The target was leucine-responsive regulatory protein: MVVRVELDAIDMKILRELQDDGRITNVELAERVGISAPPCLRRVRKLEEAGVIRGYRALLNASALGYDLVAFCMVGLKHQSDANLKAFAARTASWPLVREAWMVSGESDFLLQCVAENLASFQDFVIEELTATENVDTVRTMLTIRQVKDACQVEI

The starting design was an 85-residue minibinder: MRRRRRLSRSERELLEAAEELEEAIEQYPRRSSREVIAAAERVAEHVRSPESRAIVLYLASLVMNNELPKAKELARRILDILSGV

Here is the predicted structure of the unmutated complex.
Amino acid sequence: MVVRVELDAIDMKILRELQDDGRITNVELAERVGISAPPCLRRVRKLEEAGVIRGYRALLNASALGYDLVAFCMVGLKHQSDANLKAFAARTASWPLVREAWMVSGESDFLLQCVAENLASFQDFVIEELTATENVDTVRTMLTIRQVKDACQVEI
Amino acid sequence: MRRRRRLSRSERELLEAAEELEEAIEQYPRRSSREVIAAAERVAEHVRSPESRAIVLYLASLVMNNELPKAKELARRILDILSGV
């Protein structure tokens, strides 16, 4: 179920500015959106409380930290009961190499985005952790060559 | 018609790694998949172009996914592709 929050034009400008620069000061944000600082801060807090703004995080350069490989795994389970799906979903939280995970439709049950140091460490994860997991039937890997689009943004 | 006169040290190292990778894939599964992927890693460390890196990564993915006919076919070509210097 998708819940939509009504947003006015100022709220939308706040979201656009924050999506571009999450470290913008409240004073500068208020100036850019055309209101004074106190109401700007209240609007930001309301957007956070409503869950429209989910939080703020630093964007790290994985390659600078020695993680030179981004790969995806499509995972099929032997049995897809609700309990089995939940168990695998919970298992993904324990894998540091898995950056994101989705339950997906189609022939596979899960899609994992993995960030690894190199091919050998990724293969070790696939062999020793992923395929060794109870109820995992198939794993198909896709190694990324390069990232061609990197705007982590919602169109607004 | 390809002509070779002299190879730099880095070119020799790349071709040696590529020969190891081709041999490992041809011998797979007598050679383990870990040995094949380690050989692919060594080639990837020596390639200079994004195009060559893409070919090596594609080959590695074919092995990881057990697409052996395609992997062996590409492996037989990889030495020529990488030795086109």
């Amino acid at each position: 179920m998708v819940v939509r929050v009504e947003l006015d034009a100022i709220d939308m400008k706040i979201l656009r500015e924050l999506q571009d620069d999450g470290r913008i000061t409240n004073v500068e944000l208020a100036e850019r959106v055309g209101i004074s600082a106190p109401p700007c801060l209240r609007r930001v807090r309301k957007l956070e409380e409503a869950g429209v703004i989910r939080g703020y995080r630093a964007l790290l350069n994985a390659s600078a930290l020695g993680y030179d490989l981004v790969a995806f795994c499509m995972v099929g389970l032997k049995h897809q009961s609700d309990a089995n799906l939940k168990a695998f979903a919970a298992r993904t939280a324990s894998w540091p190499l898995v950056r994101e995970a989705w339950m997906v439709s189609g022939e596979s049950d899960f899609l994992l985005q993995c960030v690894a140091e190199n091919l050998a460490s990724f293969q070790d994860f696939v062999i020793e952790e992923l395929t060794a997991t109870e109820n995992v039937d198939t794993v198909r890997t896709m190694l990324t060559i390069r990232q061609v689009k990197d705007a982590c943004q919602v169109e607004i | 018609m390809r002509r070779r006169r002299r190879l730099s040290r880095s070119e020799r190292e790349l071709l040696e790694a590529a020969e190891e990778l081709e041999e490992a894939i041809e011998q797979y599964p007598r050679r383990s998949s870990r040995e094949v992927i380690a050989a692919a890693e060594r080639v990837a460390e020596h390639v200079r172009s994004p195009e060559s890196r893409a070919i090596v990564l594609y080959l590695a993915s074919l092995v990881m996914n057990n697409e052996l006919p395609k992997a062996k076919e590409l492996a037989r070509r990889i030495l020529d592709i990488l030795s086109g210097v």

The site spanned a target helix, from L119 to E128, and a neighbouring strand, from V139 to T144, followed by loop residues I145 and R146. The binder's second helix met the target helix through S33, R34, I37 and E41, while its third helix reached both helix and strand. Residues numbered above 85 always belong to the target. All structures and binding effects described here came from computation rather than experiment.

## Variant 1: positions 61 and 64

S61→E/M64→F, both in the binder's third helix, was predicted to bind more tightly than the starting design. S61 had rested against target L143; E61 also reached M142 and hydrogen-bonded to the L143 backbone. F64 kept methionine's contacts with F122 and Q123 and added T141 and L143, so its ring bridged the target's helix and strand. Either mutation could have outweighed the loss of a bond from binder N65 to the T141 side chain. Both were carried forward.

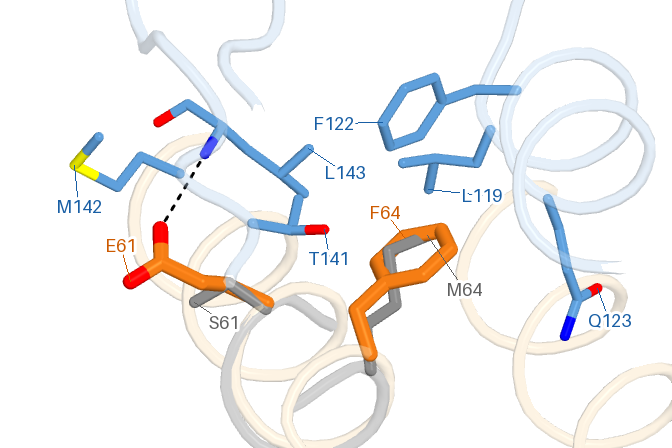
S61→E and M64→F beside target F122, Q123, T141, M142 and L143, with old side chains gray, new ones orange and target residues blue. Only one of the repeated predictions is pictured each time, with dashes for its possible hydrogen bonds; a bond that most other predictions lack is treated as absent in the text.

## Variant 2: positions 33 and 34

With S33→H/R34→K in the second helix, predicted binding was greatly reduced relative to the best design so far. H33 kept the backbone hydrogen bond to target Q123 but lost the one from serine's hydroxyl. R34 had formed salt bridges with D124 and E128, whereas lysine only grazed Q123 and D124. Positive charge alone may not replace arginine's reach and broad guanidinium group. The pair was dropped.

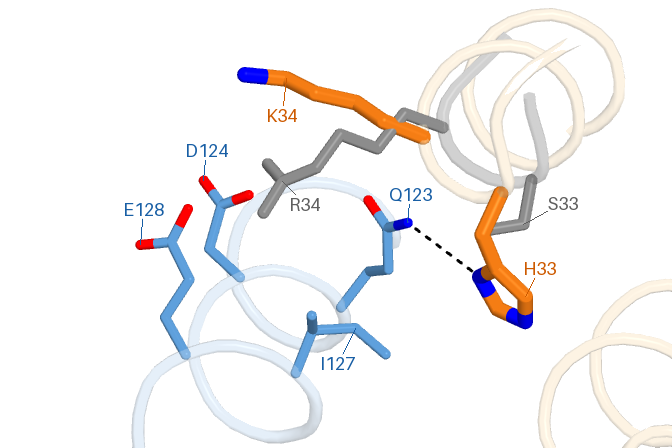
S33→H and R34→K near target Q123, D124, I127 and E128.

## Variant 3: positions 64 and 67

F64→S/E67→K was predicted to diminish binding sharply. The variant could not be placed reliably on the target, so only the old contacts offered clues. Serine removed the bridging ring, and lysine reversed the charge of a binder loop residue that had paired with target R140. Either could have been costly, and neither was kept.

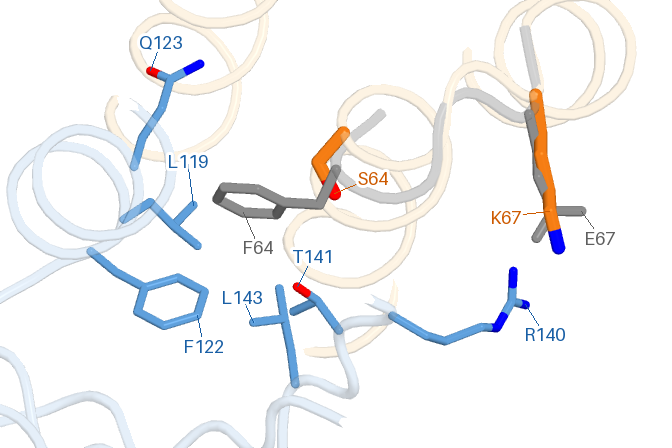
F64→S and E67→K laid onto the earlier design's pose, with target F122, Q123, R140, T141 and L143.

## Variant 4: positions 11 and 41

E11→D/E41→D was predicted to boost binding. Position 11, in the first helix, had no lasting target contact before or after. Like glutamate, D41 touched N118 and L119 and hydrogen-bonded to the backbone of L119 and A120, where the start of the target helix suits a carboxylate. Elsewhere, binder R53 gained a bond to the backbone of target D68, and binder L57 met L143. The shorter acid may have adjusted how the binder sat. This became the best design so far.

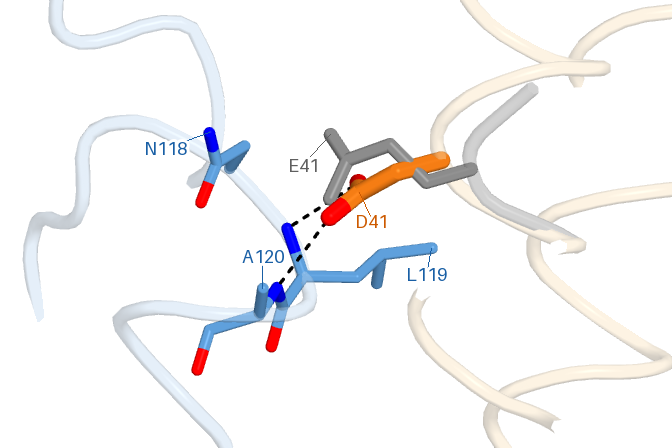
E41→D beside target N118, L119 and A120.

## Variant 5: positions 37 and 65

I37→L/N65→V was predicted to bind far more weakly and was discarded. No dependable binding geometry emerged. I37 had nestled against target L119 and Q123, where leucine's different branching might fit poorly. Valine lacked the amide with which N65, in the third helix, could bond to the T141 backbone.

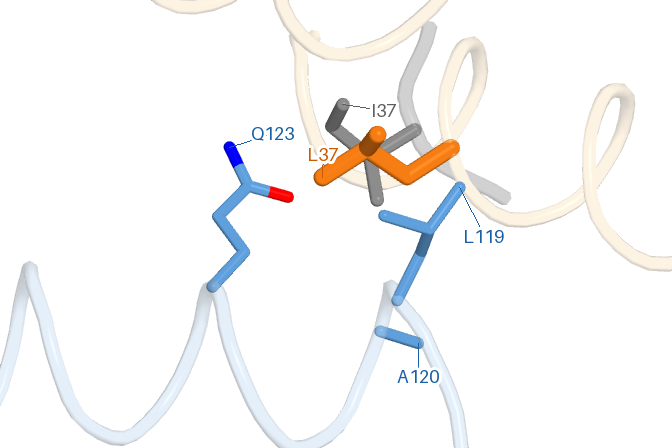
I37→L near target L119, A120 and Q123.

## Variant 6: positions 6, 33 and 41

R6→G/S33→H/D41→S greatly reduced predicted binding and was not retained. Binder loop position 6 made no persistent contact in either form. H33 again gave up serine's side-chain bond to Q123. S41 only brushed N118, L119 and A120 and lost the bonds to their backbone, suggesting that a small hydroxyl was a poor substitute for a carboxylate.

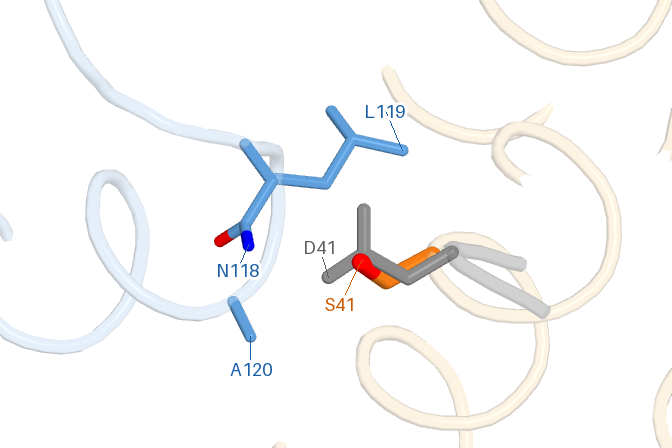
D41→S with target N118, L119 and A120.

## Variant 7: positions 41, 64 and 67

For D41→K/F64→L/E67→K, predicted binding was much reduced, and the binder's placement was uncertain. The lysines put positive charge where acids had faced the start of the target helix and R140, both likely to repel it. Leucine also offered less surface than the F64 ring. All three were set aside.

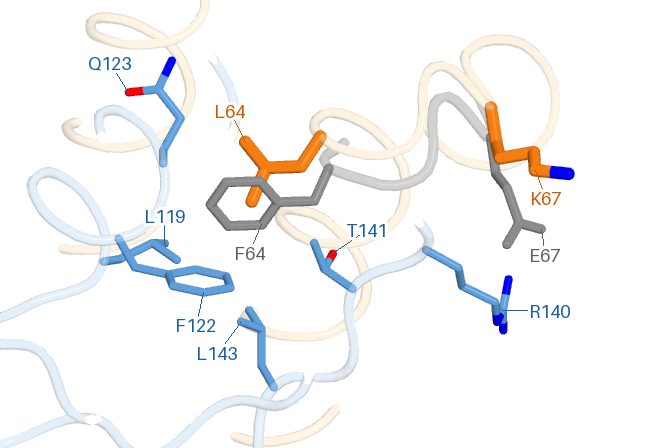
F64→L and E67→K near target F122, Q123, R140, T141 and L143.

## Variant 8: positions 33 and 64

The S33→D/F64→G variant was predicted to bind much more weakly and was rejected. Its contacts could not be assigned with confidence. Glycine removed the entire side chain between the target's helix and strand and may have loosened the binder's own helix. Aspartate replaced the hydroxyl at Q123 with a negative charge, possibly unwelcome near D124.

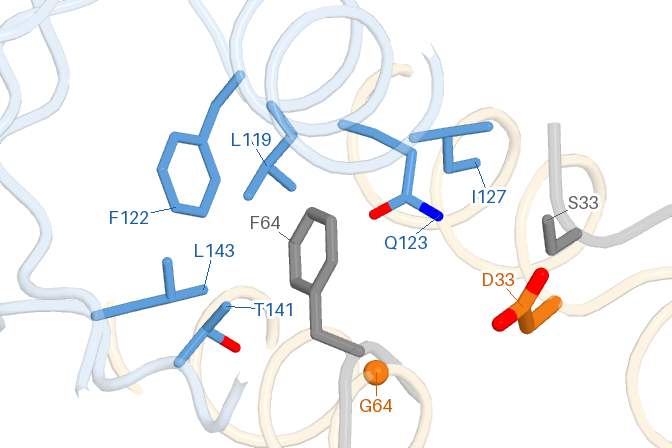
S33→D and F64→G among target F122, Q123, I127, T141 and L143.

## Variant 9: positions 40 and 64

A40→L/F64→Y left predicted binding essentially unchanged. Position 40, in the second helix, only skimmed L119 with either side chain. Y64 preserved the ring's contacts, added L119 and hydrogen-bonded to its backbone. Binder I37 gained contact with A120, but S33 lost its backbone bond to Q123, so gains and losses may have cancelled. The best design so far kept A40 and F64.

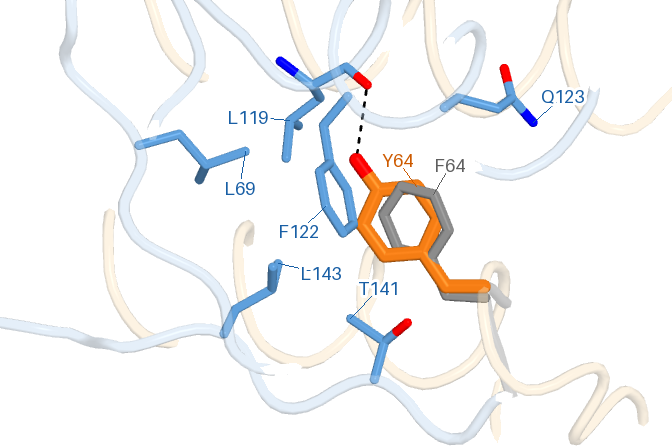
F64→Y with target L69, L119, F122, Q123, T141 and L143.

## Variant 10: positions 37, 54 and 64

Together, I37→Y/A54→F/F64→L were predicted to diminish binding greatly, and they yielded no trustworthy arrangement. Bulky rings replaced I37, against target L119 and Q123, and the small A54, against I145. They may have crowded the interface while leucine underfilled the space left by F64. None was adopted.

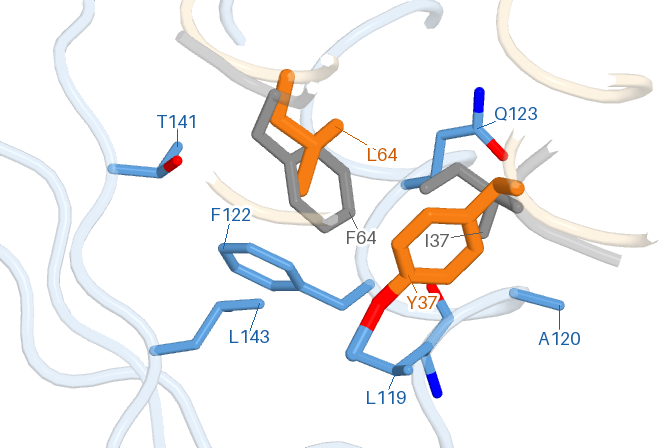
I37→Y and F64→L near target L119, A120, F122, Q123 and L143.

## Variant 11: positions 33 and 65

After S33→T/N65→T, predicted binding was sharply reduced, with no reliable model of the complex. Threonine kept a hydroxyl at position 33, but its extra methyl may have disturbed the approach to Q123. At position 65 it may have been too short to reach the T141 backbone. Serine and asparagine stayed.

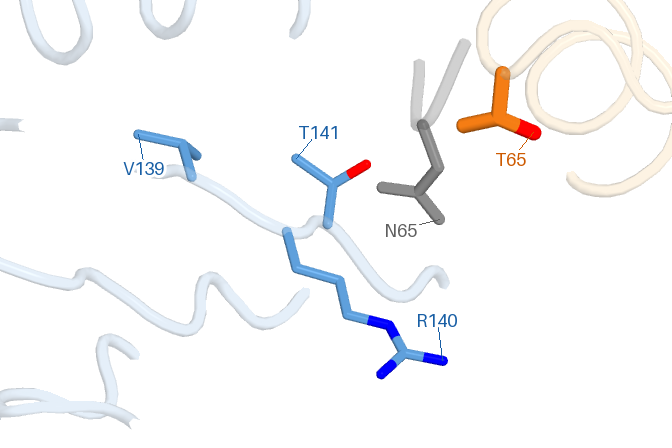
N65→T beside target V139, R140 and T141.

## Variant 12: positions 37 and 64

I37→V/F64→W was predicted to bind far more weakly and went no further. Its position on the target was unresolved. Both mutations preserved chemical class but changed size: valine offered less surface to L119 and Q123, and tryptophan may have been too large for the space between helix and strand.

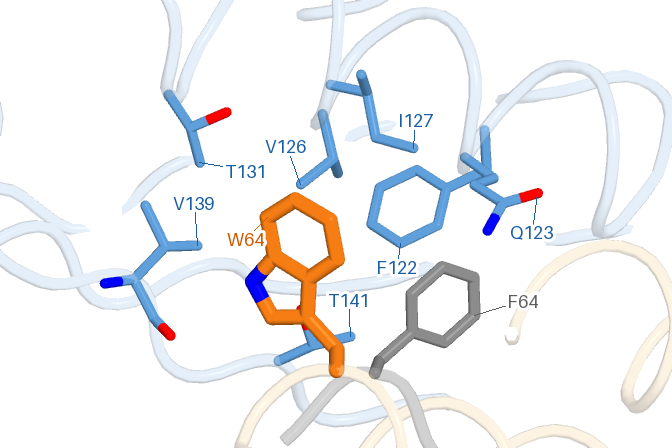
F64→W laid onto the earlier design's pose, with target F122, Q123, V126, I127, V139 and T141.

## Variant 13: positions 34 and 41

R34→E/D41→E was predicted to diminish binding. E34 lost the salt bridges to D124 and E128, which would be expected to repel it, and made only glancing contact with Q123 and I127. E41 still bonded to the L119 backbone but not to A120, and binder L57 lost contact with L143. Both mutations may have contributed, and neither was carried forward.

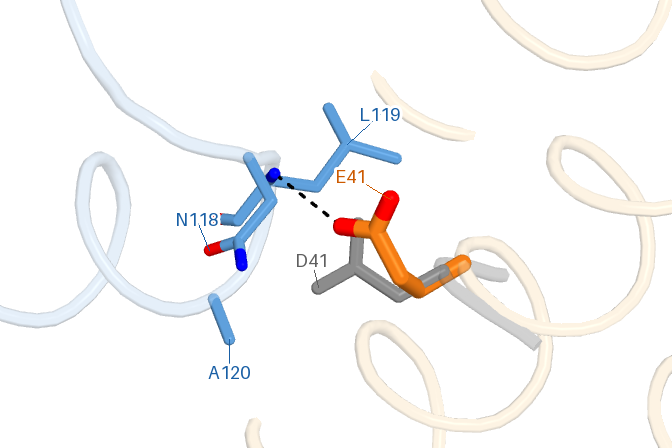
D41→E next to target N118, L119 and A120.

## Variant 14: positions 34, 37 and 57

With R34→N/I37→Y/L57→M, predicted binding was greatly reduced. Y37 added contact with target A120, and M57 reached L119 as well as L143. However, neutral N34 lost arginine's salt bridges, and the backbone bonds linking binder S33 to target Q123 and binder R53 to target D68 disappeared. The added packing apparently could not repay those polar losses, and the variant was dropped.

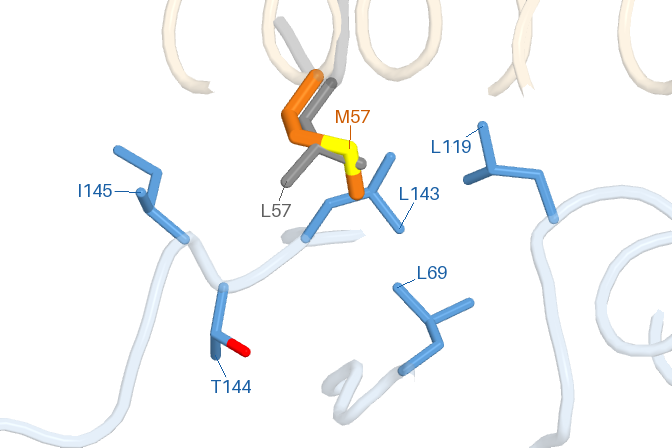
L57→M among target L69, L119, L143, T144 and I145.

## Variant 15: positions 37 and 40

I37→S/A40→Y was predicted to bind much more weakly, and no convincing docked structure resulted. Serine removed hydrophobic bulk that had covered target L119, while tyrosine may not have fitted where alanine had lightly touched the same residue. The pair was not kept.

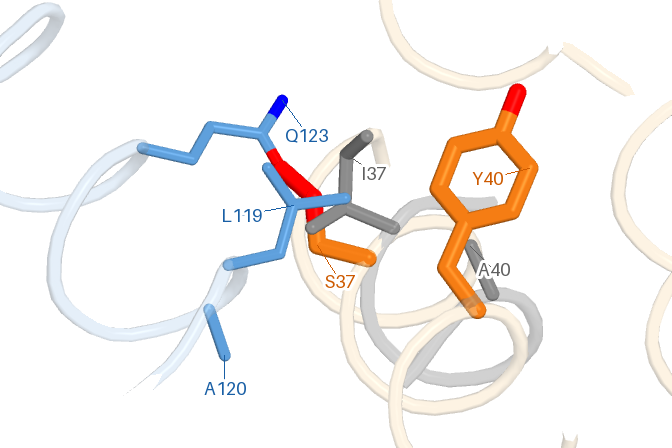
I37→S and A40→Y near target L119, A120 and Q123.

## Variant 16: positions 26, 50 and 83

E26→Q/P50→E/S83→A improved predicted binding. Positions 26 and 83, in the first and fourth helices, formed no stable target contacts before or after. P50, in the third helix, had formed none either, but E50 lay against I145 and R146 and made a salt bridge with R146. That extension of the interface was the likeliest explanation, although it was not tested alone. All three mutations entered the best design so far.

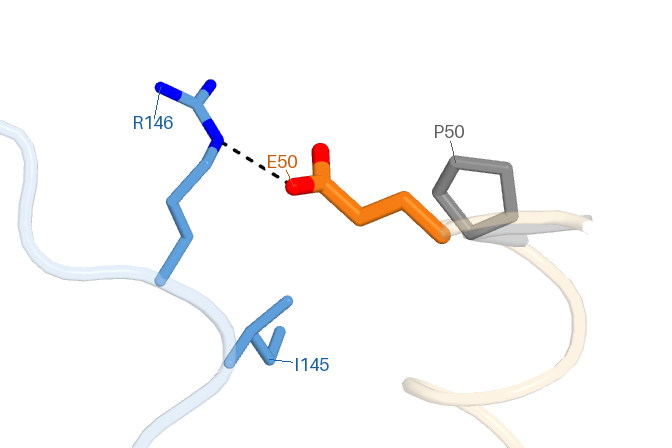
P50→E beside target I145 and R146.

## Variant 17: positions 37 and 53

I37→P/R53→V was predicted to bind more weakly and was set aside. P37 retained contact with L119 and Q123 and added A120, but nearby binder S33 lost its hydrogen bonds to Q123, perhaps because proline distorted the helix. V53 no longer engaged the target, whereas arginine had reached the backbones of target D68 and I145.

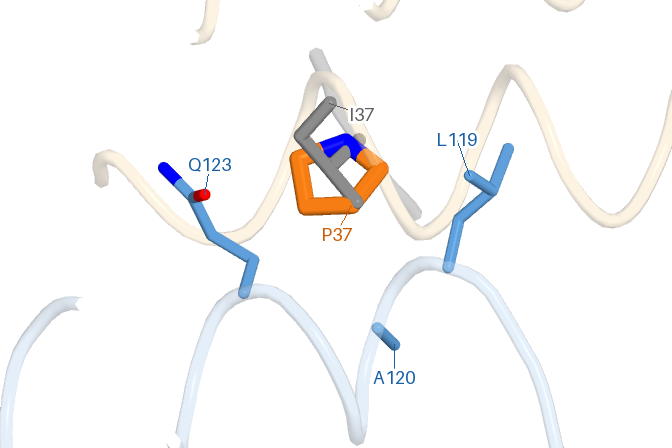
I37→P with target L119, A120 and Q123.

## The resulting design

The best design overall was variant 16: MRRRRRLSRSDRELLEAAEELEEAIQQYPRRSSREVIAAADRVAEHVRSEESRAIVLYLAELVFNNELPKAKELARRILDILAGV

It carried E11→D/E26→Q/E41→D/P50→E/S61→E/M64→F/S83→A and was predicted to bind far more tightly than the starting design, with a confidently modelled interface.

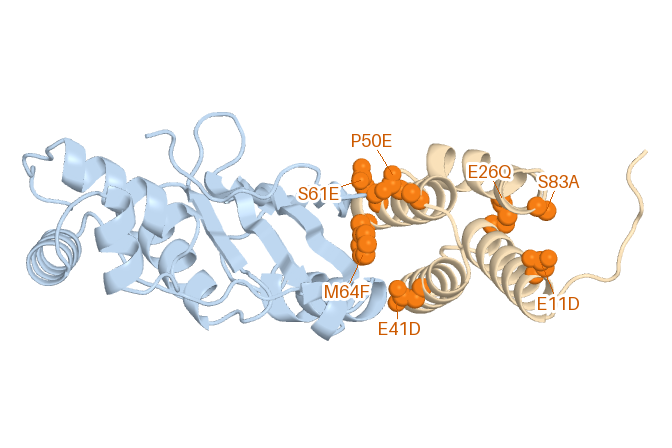
The whole final complex, with the target pale blue, the binder pale orange and side chains that differ from the start as orange spheres.

## What the predictions favored

The predictions favored a closely fitted hydrophobic centre: binder I37 against target L119 and Q123, L57 against L143, small alanines at 54 and 60, and phenylalanine at 64 spanning helix and strand. Tyrosine also appeared tolerable at 64.

Around that centre, they favored matched polar groups. Along the target helix, these were serine at binder position 33 for Q123, arginine at 34 for D124 and E128, and an acid at 41, probably best as aspartate, for the backbone of L119 and A120. Along the strand and loop, binder E61, N65 and R53 bonded to the target backbone, while E67 and E50 paired with R140 and R146.

The predictions disfavored variants that reversed charge at 34, 41 or 67, shrank position 64 or enlarged it to tryptophan, or replaced S33, R34, I37, R53 or N65. Because every variant combined mutations, these preferences were inferred from patterns rather than isolated effects. They suggested preserving the central fit and its polar anchors, and avoiding extra packing that comes at the cost of salt bridges and backbone hydrogen bonds.